Design review: a minibinder against a bacterial DUF2378 family protein

The target is a DUF2378 family protein from Bacteria; the sequence shown may be one domain of it.

Target sequence: MKPGKPVPLAERLVYIQVVEGLLQHGLRGRLSPRLRLRLRQAGIDVDRPLLPAYPVTLWVHCLRIIAEETWPSVPLEQAFRNLATAHVEGYGQTLIGRAVYGVMRLLGPRRLVQRLPQTLRATDNYTEALLTERGPTAYELRMNSALDCPGYSEALFEGLLRMGGGESPHATTLSVEDGHTTYLLTWTER

Starting binder, 64 residues: MTFVFDFDDGDIELIPFDPDGKPNEEALEELKELIAEAIEKAEEQNNTPLREALLDAYDALDER

Computed backbone of the complex, before any changes:
């Protein structure tokens, strides 16, 4: 499969089910008045109904605000990992997330990873991903973008693998080249 | 219905399983109903990739 024409940055959107999972569920009890104000000033008013989609640049900016405000005493990469963990948990509280996670658990980690390109395409209007099998519990995932949130994607993929029953899941960035990011996703067999 | 997920940082929801660790038949039917509801929501959102992913998952469970 060859990549399609990239969606220009100014047109890239993330969809509501991603935003809802974090803001309405994953951060429950952590949305201080100061954080709510900063998010509203950045373009997301958590006290009003969420929009169907948000520009990716706005979303990434909001992720940084949340990470810095919620974990101000830790390195930013660790704050992003903490945020991704909260996001994975919060997504499981949404209608769509409960369905997705239920399927992931029943299909198991290998089938979960094999479905990742399809799953990721459902979360935004721009992500294209290609899998390369390196072994029965090791896959490379090449994406046509990445969030500028060090550690976030890795922790997200580890969390998803864990949801699919993967033992000791691990995700690491192998390369960032020409607007693409390649991750190595691994777990252990039982 | 609640599914159990095991995180290094802690658990989230409980997932009903038979004592042998397999999802029970009632939980499987509830999951199919949940997927159908999620498909309707994906249609309302005009999210075709999500709708297709959920349909594929539904078919996979139905052919188990």
């Amino acid at each position: 499969m060859k990549p399609g024409k990239p969606v220009p940055l100014a047109e890239r959107l993330v969809y509501i089910q991603v935003v809802e999972g974090l803001l309405q569920h994953g951060l429950r009890g952590r949305l201080s008045p100061r954080l709510r104000l900063r998010l509203r000033q950045a373009g997301i008013d958590v006290d009003r109904p969420l929009l169907p989609a948000y520009p990716v640049t706005l979303w990434v900016h909001c992720l940084r605000i949340i990470a810095e405000e919620t974990w101000p005493s830790v390195p930013l990469e660790q704050a992003f990992r903490n945020l991704a963990t909260a996001h994975v948990e919060g997504y499981g509280q949404t209608l769509i997330g409960r369905a997705v996670y239920g399927v992931m658990r029943l299909l198991g980690p290998r089938r979960l990873v094999q479905r990742l390109p399809q799953t990721l395409r459902a979360t935004d209007n721009y992500t294209e991903a290609l899998l390369t099998e390196r072994g029965p519990t090791a896959y490379e995932l090449r994406m046509n973008s990445a969030l500028d949130c060090p550690g976030y994607s890795e922790a997200l993929f580890e969390g998803l693998l864990r949801m699919g029953g993967g033992e000791s899941p691990h995700a690491t960035t192998l390369s960032v080249e020409d607007g693409h990011t390649t991750y190595l996703l691994t777990w252990t067999e039982r | 219905m609640t599914f159990v997920f095991d995180f290094d940082d802690g658990d989230i929801e409980l997932i009903p399983f038979d004592p042998d660790g397999k999802p029970n038949e009632e939980a499987l039917e509830e999951l199919k109903e949940l997927i159908a509801e999620a498909i309707e929501k994906a249609e309302e959102q005009n999210n075709t990739p999500l709708r297709e992913a959920l349909l594929d998952a539904y078919d996979a469970l139905d052919e188990r």

Every structure and outcome below is a model-based prediction, and none has been tested experimentally.

1. The first variant carries two substitutions in a binder loop, Leu14 to Asn and Pro16 to Phe. In the starting design neither residue holds a lasting contact with the target. The variant ranks higher than the start and becomes the best design so far. Phe16 now lies against the target's Gly102, Arg105 and Leu106, while Asn14 still touches nothing consistently. The binder also shifts, and its Pro23 leaves Leu106. The added aromatic surface may help, but the two substitutions came together, so the gain can't be assigned to either.

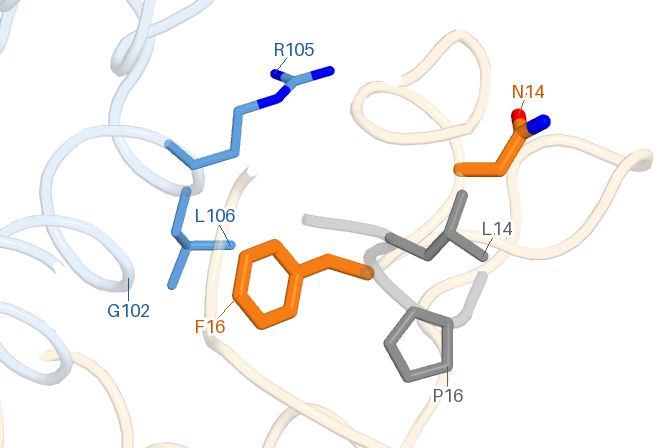
Pro16 to Phe and Leu14 to Asn, with the old side chains in gray, the new ones in orange and the target's Gly102, Arg105 and Leu106 in blue. The close-ups each come from a single predicted structure, whose polar contacts are dashed; the discussion ignores those that don't recur across predictions.

2. The next substitution is Ala42 to Tyr, in the binder's first helix, where the small alanine only grazes the target's Ile96. The modelled interaction gets much weaker, and Ala42 is kept. Tyr42 does rest on Ile96, and the binder's Leu31, Leu34 and Ala38 pick up extra contacts, but Lys41 loses its hold on Ile96. The likely problem is size: a bulky ring replaces a methyl group close to the target, and the added contacts don't make up for it.

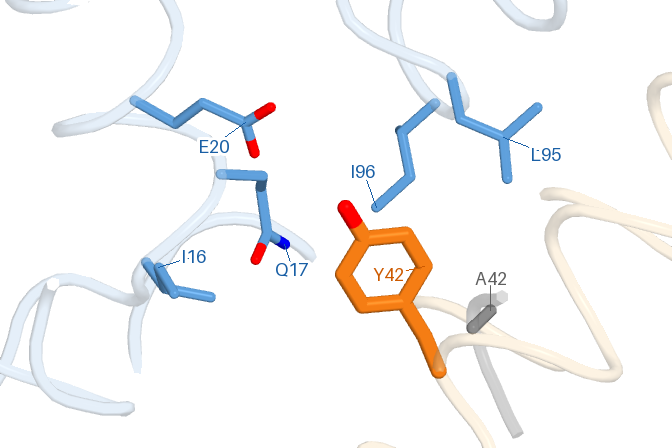
Ala42 to Tyr, beside the target's Ile16, Gln17, Glu20, Leu95 and Ile96.

3. In the binder's second helix, Leu54 to Phe replaces a side chain that lightly meets the target's Ala99 and Val100. This variant ranks far lower than the best design so far, which stays unchanged. The model places Phe54 without confidence, so its contacts can't be read. A plausible reason is that the larger, stiffer ring fits poorly where leucine has only light contact.

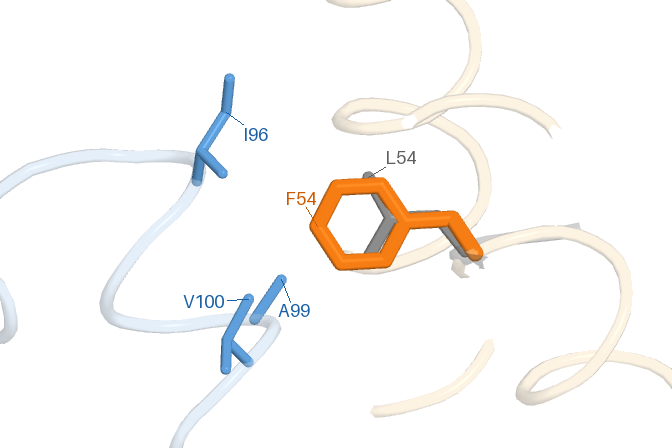
Leu54 to Phe, near the target's Ile96, Ala99 and Val100.

4. Phe16 to Arg returns to the loop position changed in the first variant, where the phenylalanine covers the target's Gly102, Arg105 and Leu106. The ranking is essentially level, and Phe16 is retained. Arg16 keeps none of those contacts, perhaps because its positive charge is unwelcome beside the target's Arg105. The binder shifts again, with Pro23 regaining Leu106 and Gln45 reaching Ile16, which may offset the loss. Phe16 therefore looks useful but not essential.

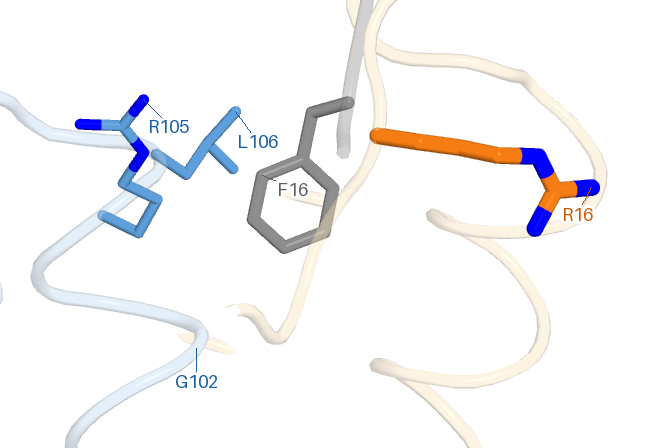
Phe16 to Arg, facing the target's Gly102, Arg105 and Leu106.

5. Arg64 to Phe changes the binder's last residue, which has no stable contact with the target. The modelled interaction gets stronger, and Phe64 is carried forward. The new ring sits on the target's Leu106 and Leu107, a sensible match of nonpolar surfaces. Nearby, the binder's Glu63 forms a salt bridge with Arg111, while its Asp8 comes close to Glu89, a pairing of like charges.

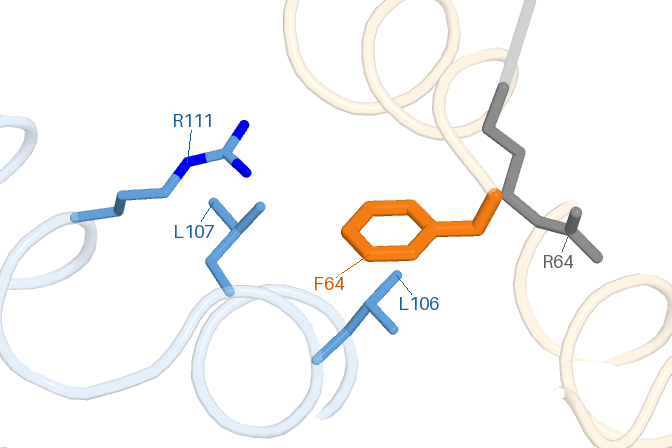
Arg64 to Phe, at the target's Leu106, Leu107 and Arg111.

6. Phe5 to Ile alters a loop residue that touches the target's Arg98, Tyr101 and Met163. The variant ranks level with the best design so far, and Phe5 stays. Ile5 keeps Tyr101 and Met163 but gives up Arg98. Both side chains are nonpolar, which probably explains why the swap matters so little.

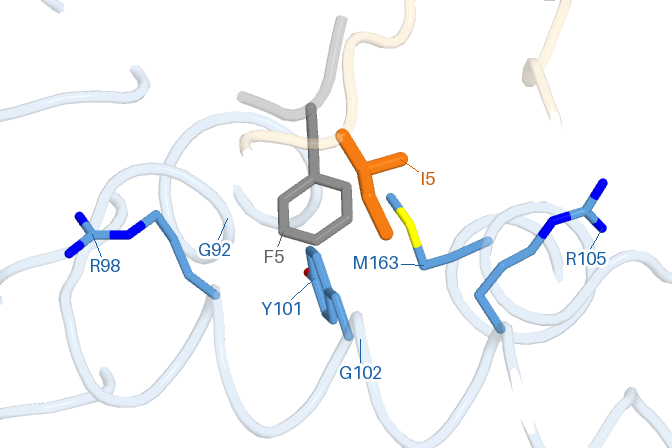
Phe5 to Ile, among the target's Gly92, Arg98, Tyr101, Gly102, Arg105 and Met163.

7. Phe7 to Trp exchanges one aromatic ring for a larger one in the same loop; the phenylalanine contacts the target's Glu89, Tyr101 and Met163. No meaningful change in ranking follows, and Phe7 is kept. Trp7 holds Tyr101 and Met163 and trades Glu89 for Gly92, while the binder's Asp8 is no longer close to Glu89. The shared aromatic character likely preserves the essentials.

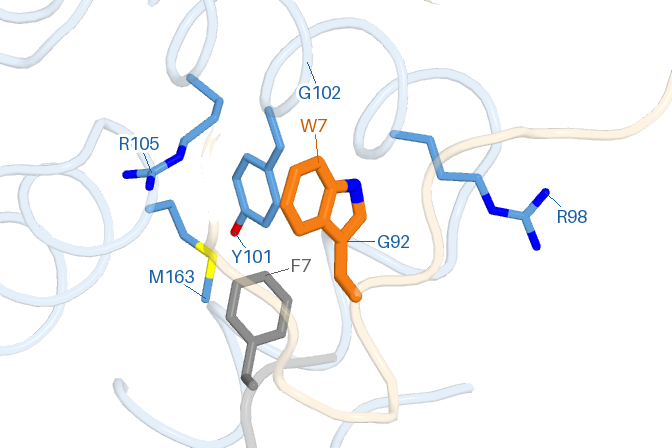
Phe7 to Trp, among the target's Gly92, Arg98, Tyr101, Gly102, Arg105 and Met163.

8. Phe64 to Val shortens the binder's final side chain, which rests on the target's Leu106 and Leu107. The variant ranks lower, so Phe64 remains. Val64 has no dependable contact, and the salt bridge from the binder's Glu63 to Arg111 disappears, as does the crowding of Asp8 against Glu89. Valine is nonpolar too, so the shortfall is probably one of size.

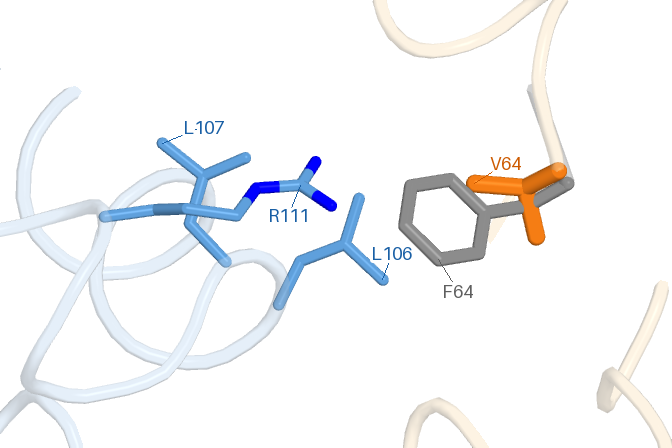
Phe64 to Val, at the target's Leu106, Leu107 and Arg111.

9. Leu50 to His puts a polar ring in the second helix, where leucine sits against the target's Ile96 and Ala122. The modelled interaction gets weaker, and Leu50 is retained. His50 keeps both neighbors and its side chain adds hydrogen bonds to Tyr91 and to the backbone of Ala122. Elsewhere, however, Phe5 loses Tyr101 and Phe7 loses Glu89. The new polar contacts may not repay the loss of a fully nonpolar side chain here.

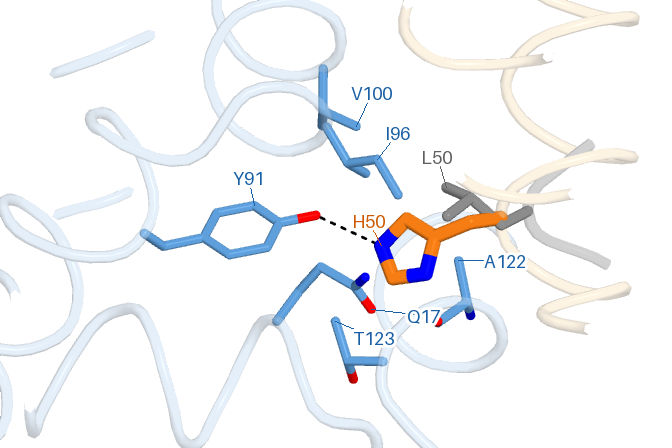
Leu50 to His, near the target's Gln17, Tyr91, Ile96, Val100, Ala122 and Thr123.

10. Two substitutions arrive together: Gly10 to Tyr, in a loop away from any steady target contact, and Glu37 to Phe, in the first helix, where the glutamate lies along the target's Leu95. The pair ranks far lower, and neither is adopted. Tyr10 finds no partner, and Phe37 simply keeps Leu95. The binder's Phe3 gains Leu95 and its Glu13 a salt bridge with Arg105, but Phe5 loses Tyr101 and Phe7 loses Glu89 and Met163. That weakened loop may contribute, though nothing separates the two substitutions.

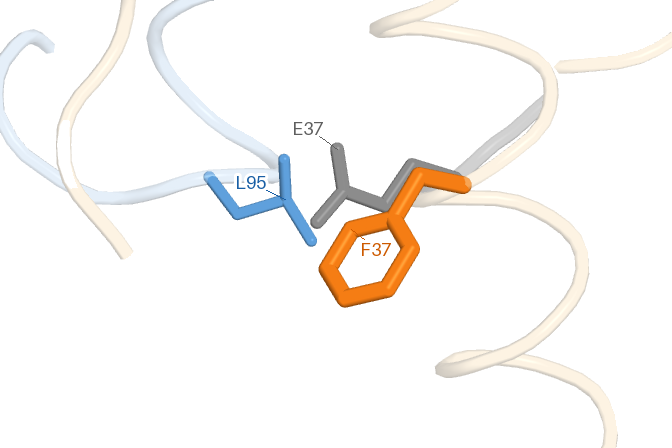
Glu37 to Phe, beside the target's Leu95.

11. Another pair changes the second helix: Pro49 to Glu, where proline meets the target's Arg121 and Ala122, and Ala57 to Gln, where alanine fits against Val103. The modelled interaction gets much weaker, and both original residues stay. Neither new side chain is placed with confidence. Putting polar, larger groups at nonpolar contacts is a likely cause, but the share of each substitution is unknown.

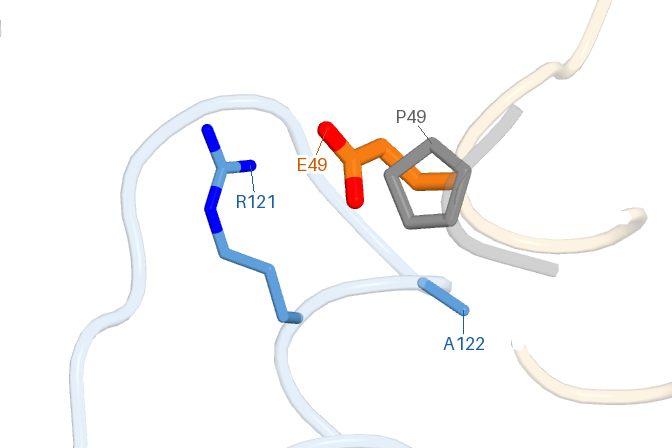
Pro49 to Glu, near the target's Arg121 and Ala122.

12. Leu61 to Ala trims a second-helix side chain that lies on the target's Leu106. The variant ranks higher, and Ala61 joins the best design so far. Ala61 only brushes Leu106, but the neighboring Ala60 gains Leu107. The salt bridge from Glu63 to Arg111 is lost, and so is the closeness of Asp8 to Glu89. These contacts don't clearly explain the gain; a smaller side chain may simply ease the fit.

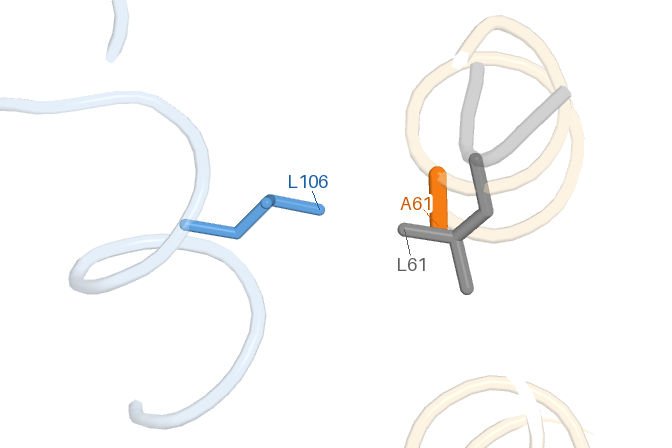
Leu61 to Ala, at the target's Leu106.

13. Leu50 to Val makes a small cut in the side chain that touches the target's Ile96 and Ala122. The cost is large: the variant ranks far lower, and Leu50 stays. Val50 keeps Ile96 but loses Ala122. Around it, Asn47 drops its side-chain hydrogen bond to the backbone of Ala122, Pro49 leaves Arg121, and the backbone of Ala53 no longer bonds to Arg115. Valine is probably too short to support this region.

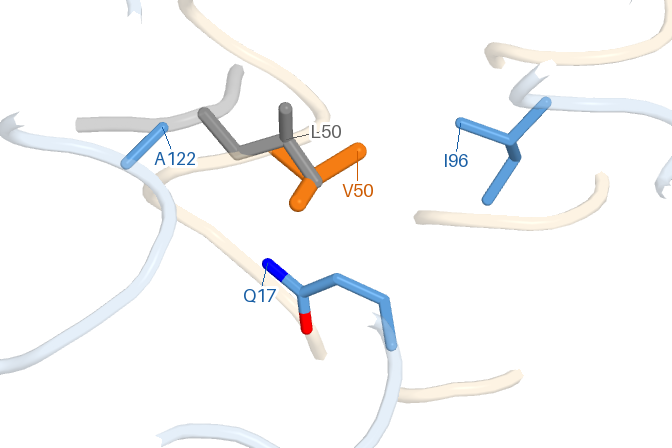
Leu50 to Val, near the target's Gln17, Ile96 and Ala122.

14. Leu54 to Phe is tried again, now with Phe64 and Ala61 in place; the leucine still has only light contact with the target's Ala99 and Val100. The variant ranks lower, and Leu54 is kept. This time Phe54 is clearly placed, against Ile96, Ala99 and Val100. Meanwhile Leu31 loses Val103, Ala38 loses Ile96 and Ala60 loses Leu107. The bigger ring seems to gain its own contacts at its neighbors' expense.

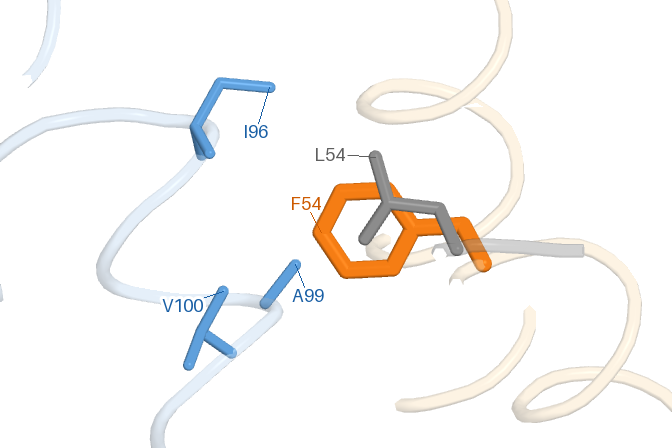
Leu54 to Phe in the updated design, near the target's Ile96, Ala99 and Val100.

15. Glu13 to Ser changes a loop residue whose backbone hydrogen-bonds to the target's Arg105. The ranking barely moves, and Glu13 remains. Ser13 makes only slight contact with Arg105. Since the lost bond came from the backbone, the glutamate side chain may matter little here.

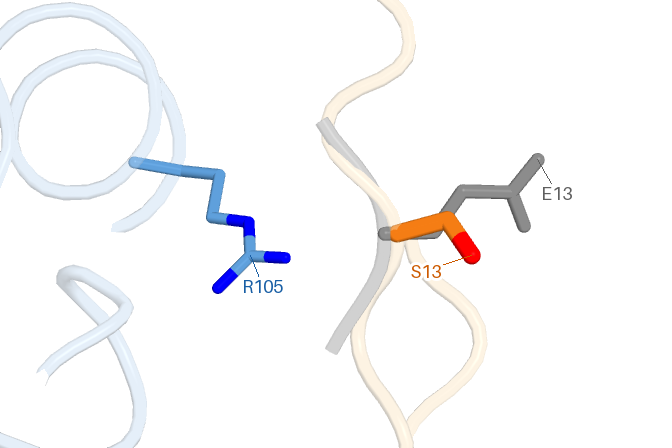
Glu13 to Ser, beside the target's Arg105.

The overall best is the design from the twelfth variant, carrying Asn14, Phe16, Ala61 and Phe64. It is predicted to rank far above the start.

Final design: MTFVFDFDDGDIENIFFDPDGKPNEEALEELKELIAEAIEKAEEQNNTPLREALLDAYDAADEF

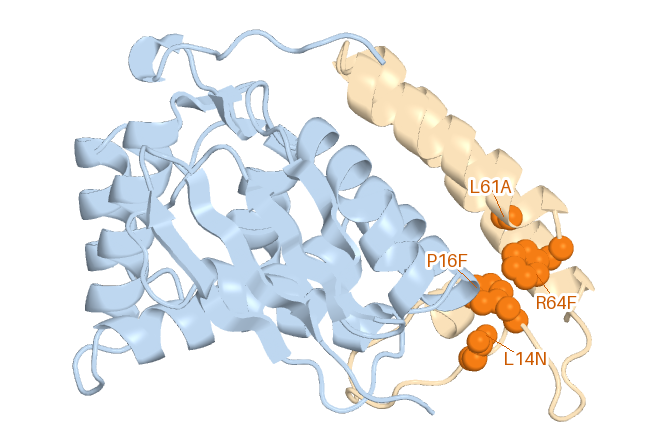
The whole final complex, with the target in pale blue, the binder in pale orange and the side chains that differ from the start as orange spheres.

What this target wants, as the predictions have it, is a mostly nonpolar binder surface with the right size at each point. Leu50 is the clearest requirement: both the shorter valine and the polar histidine rank lower against Ile96 and Ala122. At position 64, a large aromatic side chain is favored over Leu106 and Leu107, ahead of arginine or valine. Position 54 favors leucine over phenylalanine in both settings, and position 42 favors a small alanine over tyrosine. Position 61 also favors alanine, though the reason is unclear.

The loops are more forgiving. Positions 5 and 7 accept another nonpolar side chain facing Tyr101 and Met163, and position 13 tolerates serine. Phenylalanine at 16 covers Gly102, Arg105 and Leu106, but arginine ranks about the same, so its value, like that of Asn14, is unsettled. The predictions advise against crowding the helices with bulk or trading nonpolar contacts for polar ones. Caution also suits Pro49 with Ala57, and Gly10 with Glu37, where only paired changes were tried and the harmful member is unknown.